# Designing a minibinder for an eL8/eL30-family protein

The target is a Bacillales protein containing a ribosomal protein eL8/eL30/eS12/Gadd45 domain. The binding site spans a helix end and the following loop, a neighbouring helix bearing two tyrosines, and the start of another helix. All structures and outcomes here are model predictions, plausible but untested by experiment.

The target sequence: MDKLYQLLGLAARAGKLVSGEEQVLRAIRSGRAFLVLISQDAAKNAAKKIADKCTYYQVPLSQAGSRRQLGRAVGKGERVVVAVVDPGFSRLMRNRIRVTDGGD

The starting binder, 92 residues long: SADQEETIRKNIRLNLRRAIRFLRASVRKKSQILFDKAKELLDALIKIIKEGKDNPEELIKNLYSLGEKFGKQEEEEFGDEELLELEEEEEQ

Co-folded model of the target and the binder:
Amino acid sequence: MDKLYQLLGLAARAGKLVSGEEQVLRAIRSGRAFLVLISQDAAKNAAKKIADKCTYYQVPLSQAGSRRQLGRAVGKGERVVVAVVDPGFSRLMRNRIRVTDGGD
Amino acid sequence: SADQEETIRKNIRLNLRRAIRFLRASVRKKSQILFDKAKELLDALIKIIKEGKDNPEELIKNLYSLGEKFGKQEEEEFGDEELLELEEEEEQ
């Protein structure tokens, strides 16, 4: 998780993230989103809406920490959902998620 | 670059799938309007690819604009439940 959050910070500085439900949904449907990260404490209806769009548009989705942790990682206040709009950052982050998922 | 090629491939595929959804719906609903929408999308996609083949940054920019325009129209036309049903049909 620490390396994932470092990558999120780098992507934010490079202008390769969007955040917020409306901006993330727009990025998903327009083909800009390569990975979506959603906080574990997102409201169930918001989480379902994001998950359904990710399924339909074939965008990888992972849960990643609390909204406070996501916000800190990107250098902002609380963030419930972020989309990675760069394939390179997405690949790096997905590799870290996969390695982390192999253990607790 | 390899990242640009991945982005281009992803977005061409996305918009082709949309065109297929509009076209299949046009047959199912007997709708000339949906047929014309599919044709409009395909014509625009072909033009973007032809005009952008030597400029991947411009090609990506235009693919994103196309995806936003027709993605909004797709969601307005089909709602979430219908979109999931159409996706299942495409996997046949």
């Amino acid at each position: 998780m620490d390396k994932l959050y470092q990558l999120l910070g780098l992507a934010a500085r490079a202008g390769k993230l969007v955040s917020g439900e409306e901006q993330v949904l727009r990025a998903i449907r327009s083909g800009r989103a390569f990975l979506v990260l959603i906080s574990q404490d997102a409201a169930k209806n918001a989480a379902k809406k994001i998950a359904d769009k990710c399924t339909y548009y074939q965008v990888p989705l992972s849960q990643a920490g609390s909204r406070r942790q996501l916000g800190r990682a990107v250098g902002k206040g609380e963030r419930v959902v972020v989309a990675v709009v760069d394939p390179g950052f997405s690949r790096l982050m997905r590799n870290r998620i996969r390695v982390t998922d192999g253990g607790d | 670059s390899a990242d640009q090629e991945e982005t281009i491939r992803k977005n061409i595929r996305l918009n082709l799938r949309r065109a297929i959804r509009f076209l299949r719906a046009s047959v199912r609903k007997k709708s000339q309007i949906l047929f014309d929408k599919a044709k409009e999308l395909l014509d625009a996609l072909i033009k973007i690819i032809k005009e952008g083949k030597d400029n991947p940054e411009e090609l990506i920019k235009n693919l994103y604009s196309l995806g936003e325009k027709f993605g909004k129209q797709e969601e307005e036309e089909f709602g979430d439940e219908e979109l999931l049903e159409l996706e299942e049909e495409e996997e046949q």

Each candidate is built on and compared with the baseline, the best design so far. Changes are always to the binder.

## 1. R17E/E68R

Arg17 hydrogen-bonds to target Gln58, while Glu68 rests against target Arg26 and salt-bridges to Arg29. Any binding penalty from reversing both charges?

Yes, a penalty is predicted. Glu17 only grazes Gln58, and Arg68 only grazes target Ser30. Either the lost hydrogen bond or a positive charge near the target's arginines could be responsible.

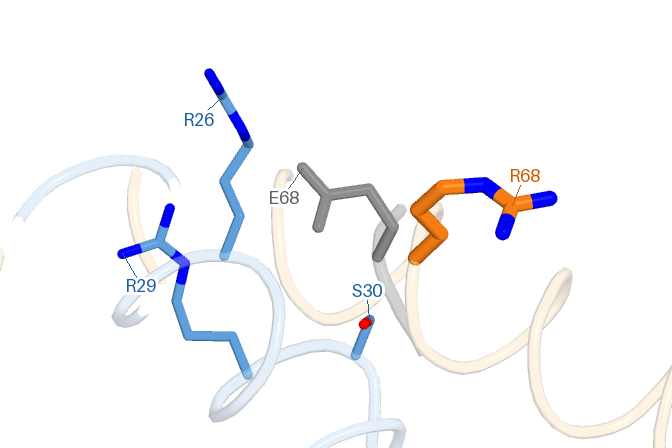
E68R near target Arg26, Arg29 and Ser30, with the old side chain gray, the new one orange and target residues blue. The close-ups each come from a single predicted structure, whose polar contacts are dashed; the text follows the consensus of the predictions, so the two can differ.

## 2. E68M

What happens to complex formation if Glu68, the partner of target Arg29, becomes an uncharged methionine?

It is predicted to be essentially unaffected, and the baseline stays. Met68 just brushes target Ser30 and Arg32, so the original salt bridge seems dispensable.

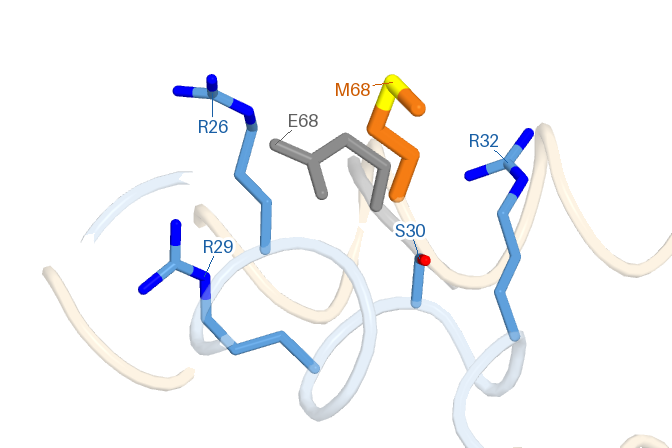
E68M beside target Arg26, Arg29, Ser30 and Arg32.

## 3. N11Q

Asn11 sits against target Gly31 and hydrogen-bonds to its backbone. Does lengthening it by one carbon affect binding?

It seems to: predicted binding weakens. Gln11 bonds to the backbone of both Ser30 and Gly31, but binder Tyr64 leaves Gly31 and Glu68 loses its salt bridge. The longer amide probably spoils a close fit.

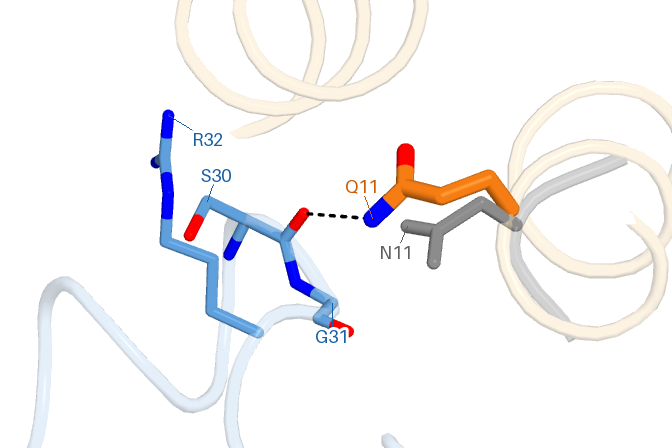
N11Q beside target Ser30, Gly31 and Arg32.

## 4. N11L/G71D

Asn11 holds target Gly31, while Gly71 hardly reaches target Arg29 and Tyr57. Does this pair of changes carry a cost?

The model says it does. Leu11 still touches Gly31 but cannot hydrogen-bond to it, and Asp71 pairs with Arg29. The binder shifts, trading its links to target Arg91 and Gln58 for salt bridges elsewhere, apparently a poor exchange.

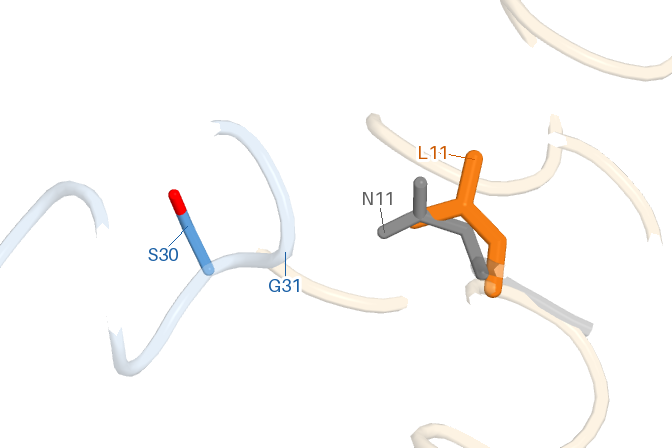
N11L beside target Ser30 and Gly31.

## 5. N11E

How does the complex fare with an acid in place of Asn11, which bonds to the target's Gly31 backbone?

Its formation is predicted to be strongly disfavoured, and the model finds no reliable binding arrangement. A carboxylate cannot donate a hydrogen bond and may be costly to bury against the loop.

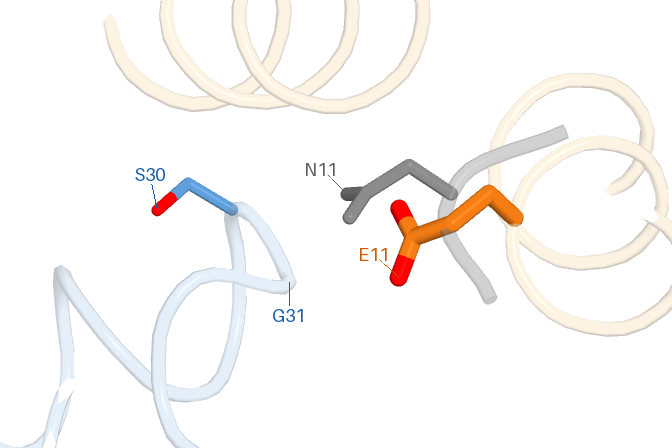
N11E with target Ser30 and Gly31.

## 6. L14R/D80S

Leu14 lies against target Tyr57, and Asp80 salt-bridges to target Lys53. Do these changes alter binding?

They appear to: modelled binding weakens sharply. Arg14 keeps the Tyr57 contact and bonds to its backbone, while Ser80 hydrogen-bonds to Lys53. However, the charge pair is gone and binder Lys10 loses target Ala33 and Phe34, which may outweigh those bonds.

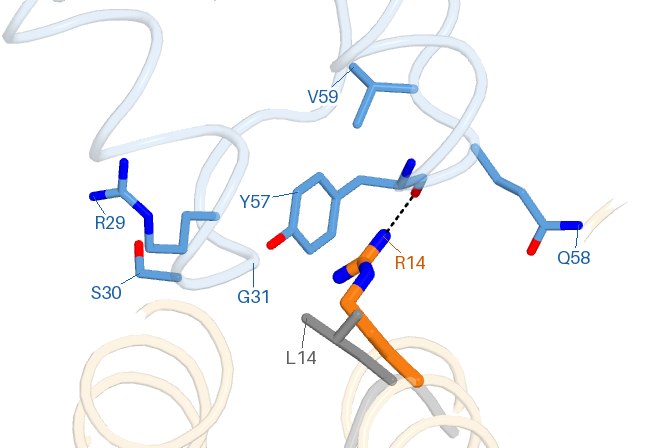
L14R among target Gly31, Tyr57, Gln58 and Val59.

## 7. L83M/E87P

Binder Leu83 and Glu87, in helix 4, both lean on target Tyr56. Any penalty for replacing them?

None; a bonus is predicted, and this becomes the baseline. Neither new residue touches the target consistently, though binder Lys10 picks up target Gly31. The contacts don't readily explain the gain.

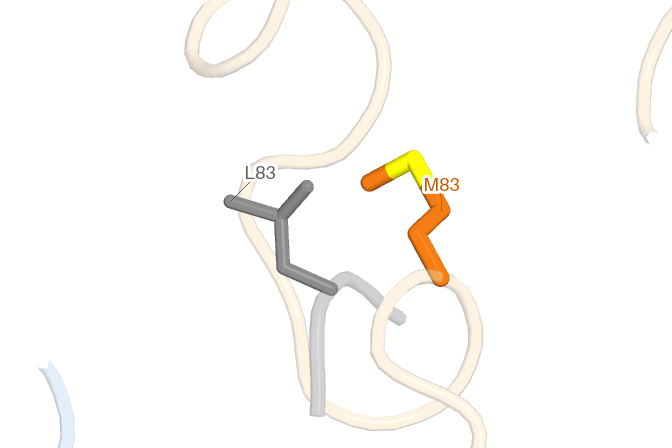
L83M, with the old binder overlaid on the new pose and no target residue close enough to draw.

## 8. K10E/L84F

Lys10 touches target Gly31 and Phe34 and bonds to the Ala33 backbone, while Leu84 has no lasting contact. What should we expect for complex formation?

It is predicted to be disfavoured. Glu10 lets go of the target, and Phe84 only skims target Asp52. Losing lysine's hydrogen-bond donor is a plausible cause.

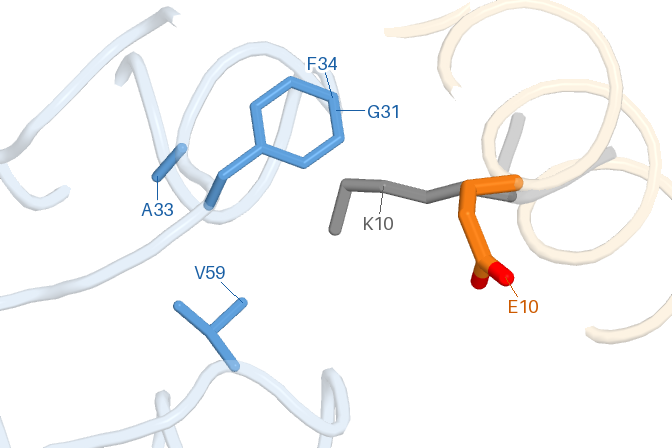
K10E near target Gly31, Ala33, Phe34 and Val59.

## 9. E6K/E74D

Glu6 salt-bridges to target Arg91, and in this baseline Glu74 hydrogen-bonds to target Tyr56 and Tyr57. Is binding sensitive to these changes?

It seems so: predicted binding falls steeply. Lys6 has no stable partner, and Asp74 looks too short to bond to the tyrosines. Both losses may contribute.

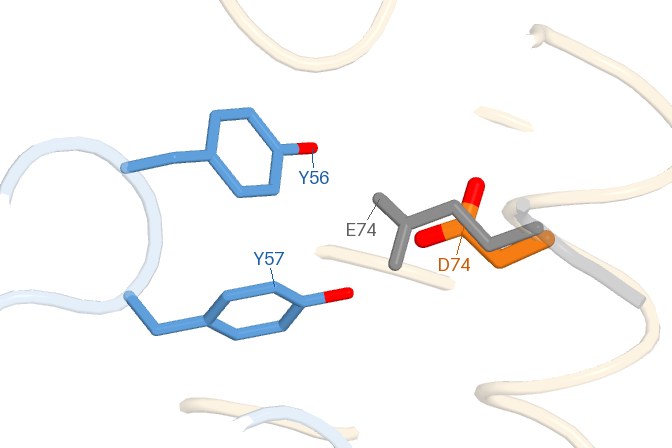
E74D beside target Tyr56 and Tyr57.

## 10. K10D/R17I

Lys10 grips the target's Gly31–Phe34 stretch, and Arg17 now bonds to the target's Tyr56 backbone. Is there a price for swapping both?

Yes, a large one is predicted. Asp10 disengages and Ile17 scarcely meets Tyr56. Neither side chain can donate a hydrogen bond, which probably matters when facing target backbone.

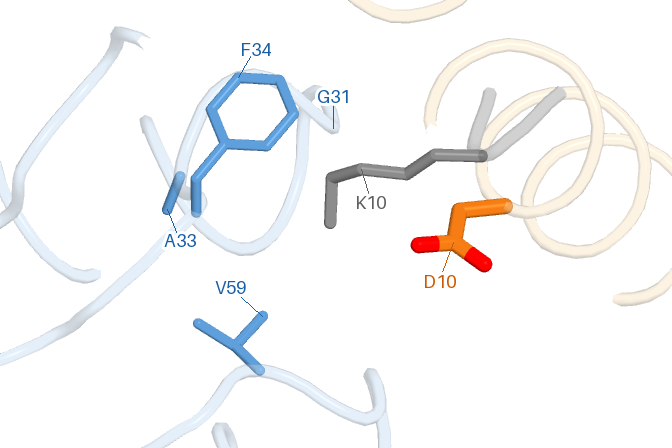
K10D near target Gly31, Ala33, Phe34 and Val59.

## 11. Y64F/E74Q

Tyr64 covers target Gly31 and Arg32, and Glu74 bonds to target Tyr56 and Tyr57. Where do these changes leave complex formation?

It is predicted to be disfavoured. Phe64 keeps the ring's contacts, but Gln74 loses both hydrogen bonds, making it the likelier cause.

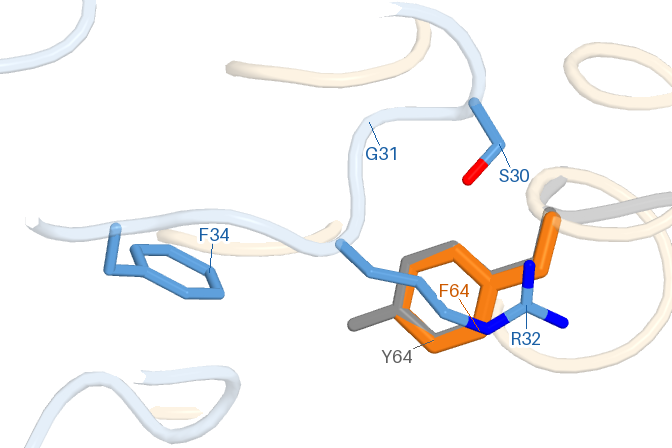
Y64F beside target Ser30, Gly31, Arg32 and Phe34.

## 12. R21H/E74N

Arg21 lies against target Tyr56 and hydrogen-bonds to it, while Glu74 bonds to both target tyrosines. Does this candidate bind differently?

Apparently so: computed binding is much weaker. His21 preserves the arginine's contacts, whereas Asn74 hardly reaches Tyr56. Suspicion again falls on position 74.

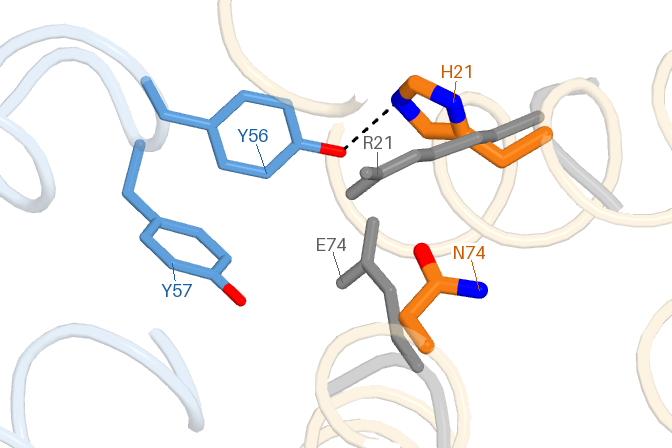
R21H/E74N beside target Tyr56 and Tyr57.

## 13. E68D

In this baseline, Glu68 lies along target Arg26 and salt-bridges to it. Any binding penalty from shortening it?

None; the model predicts a gain, and E68D joins the baseline. Asp68 pairs with target Arg32 instead. Since methionine was tolerated here earlier, the benefit probably comes from this particular pairing rather than from charge alone.

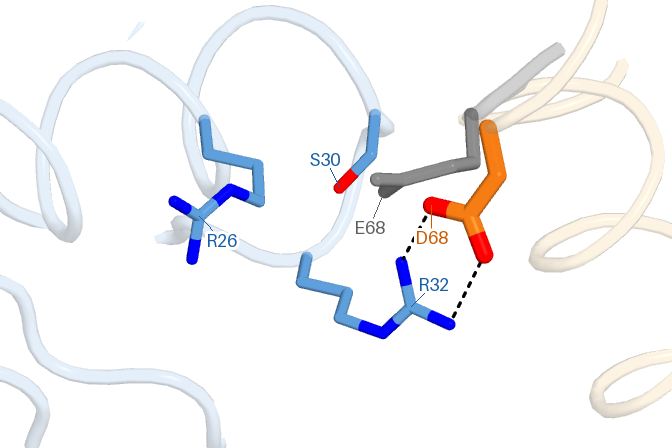
E68D among target Arg26, Ser30 and Arg32.

## 14. Y64W/G71Q

Tyr64 rests on target Gly31 and Arg32, and Gly71 lightly touches target Arg29. How does complex formation respond to enlarging both?

It is predicted to be heavily disfavoured. Trp64 keeps only Arg32. Gln71 settles against Arg29, while binder Glu75 loses target Arg29, Lys53 and Tyr57. The added bulk may displace helix 3.

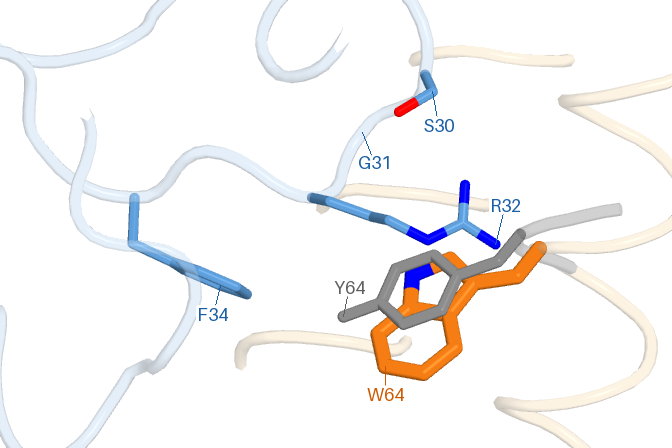
Y64W beside target Ser30, Gly31, Arg32 and Phe34.

## 15. E74R/L84I

Glu74 bonds to target Tyr56 and Tyr57, and Leu84 now grazes Tyr56. Do these changes matter for binding?

They seem to: predicted binding drops a long way. Arg74 engages only Tyr56, Ile84 loses touch, and binder Glu75 gives up its bond to Tyr57. The tyrosine pair appears to prefer glutamate at 74.

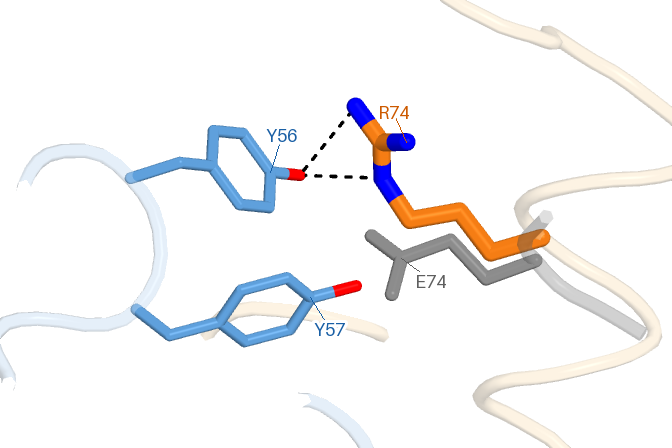
E74R beside target Tyr56 and Tyr57.

## 16. Y64F/P87A

Tyr64 lies on target Gly31 and Arg32, while binder Pro87 makes no regular contact. Does changing them cost anything?

No, binding is predicted to improve, and both changes enter the baseline. Phe64 retains the ring's contacts. Ala87 settles against target Tyr56, as does binder Glu74. Alanine suits a helix better than proline, which may help, but neither change is tested alone.

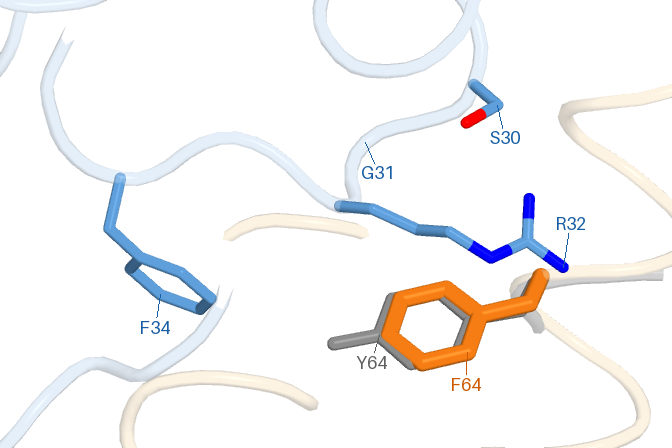
Y64F against target Ser30, Gly31, Arg32 and Phe34.

## 17. R21H

Arg21 rests on target Tyr56, bonding to both its side chain and its backbone. What does histidine alone do to complex formation?

It is predicted to make little difference, so Arg21 stays. His21 loses the backbone bond but keeps the other contacts. Although the baseline has moved on, this suggests E74N drove the loss in candidate 12.

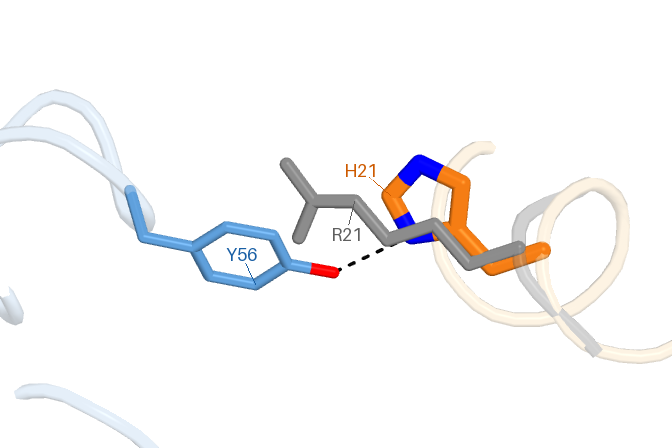
R21H beside target Tyr56.

## 18. V27E/E74Q

Val27 has no persistent target contact, while Glu74 engages target Tyr56 and Tyr57. Is binding affected?

It seems to be: predicted binding is far weaker, with no dependable placement of the binder. Gln74 lost its tyrosine bonds in candidate 11, and a charge at 27 might also unsettle the binder's fold.

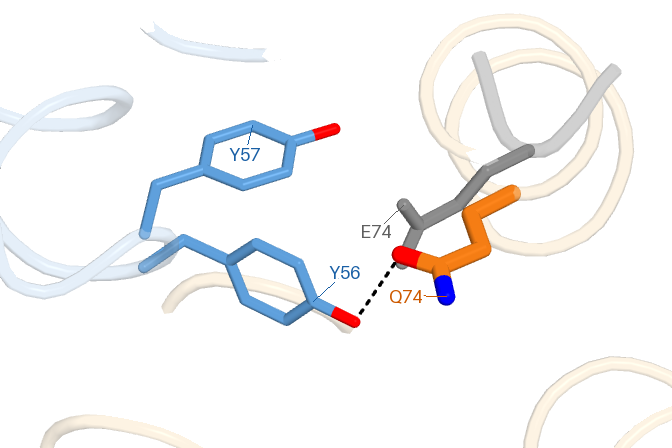
E74Q with target Tyr56 and Tyr57.

## What this target wants from a binder

The best design is candidate 16, which differs from the start by Y64F/E68D/L83M/E87A. It is predicted to bind far better, with a confidently modelled interface.

The final sequence: SADQEETIRKNIRLNLRRAIRFLRASVRKKSQILFDKAKELLDALIKIIKEGKDNPEELIKNLFSLGDKFGKQEEEEFGDEEMLELAEEEEQ

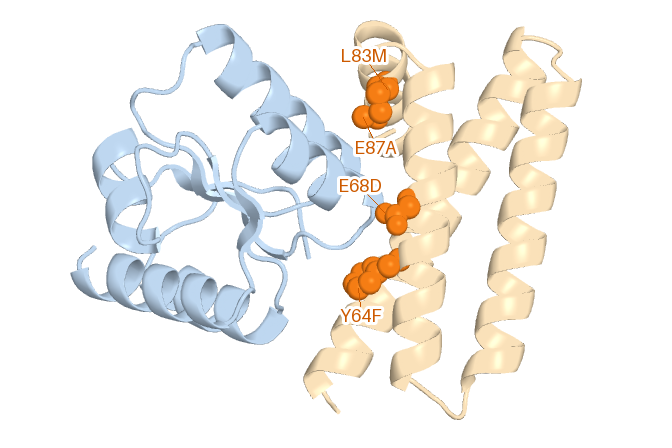
The final complex, with the target pale blue, the binder pale orange and side chains that differ from the start as orange spheres.

Along the target's Gly31–Phe34 stretch, the predictions favour hydrogen-bond donors of the right length: binder Lys10 and Asn11, with Asn11 beating all three alternatives tried. Beside them, binder Phe64 covers target Gly31 and Arg32, and a short acid at 68 pairs with Arg32.

Around target Tyr56 and Tyr57, they favour glutamate at binder position 74. Every candidate that replaced it fared worse, though each carried a second change. Binder Leu14, Met83 and Ala87 supply nonpolar contact, Arg17 bonds to the target backbone, and position 21 accepts arginine or histidine. Binder acids also meet the target's positive charges: Asp3 and Glu6 pair with Arg91, and Glu75 and Asp80 with Lys53.

The predictions argue against acids at binder positions 10 and 11 and, less certainly because the changes came in pairs, against extra bulk at 64 and 71 or positive charges at 6, 14, 68 and 74. A new hydrogen bond or salt bridge seems a poor bargain when it dislodges the contacts around it.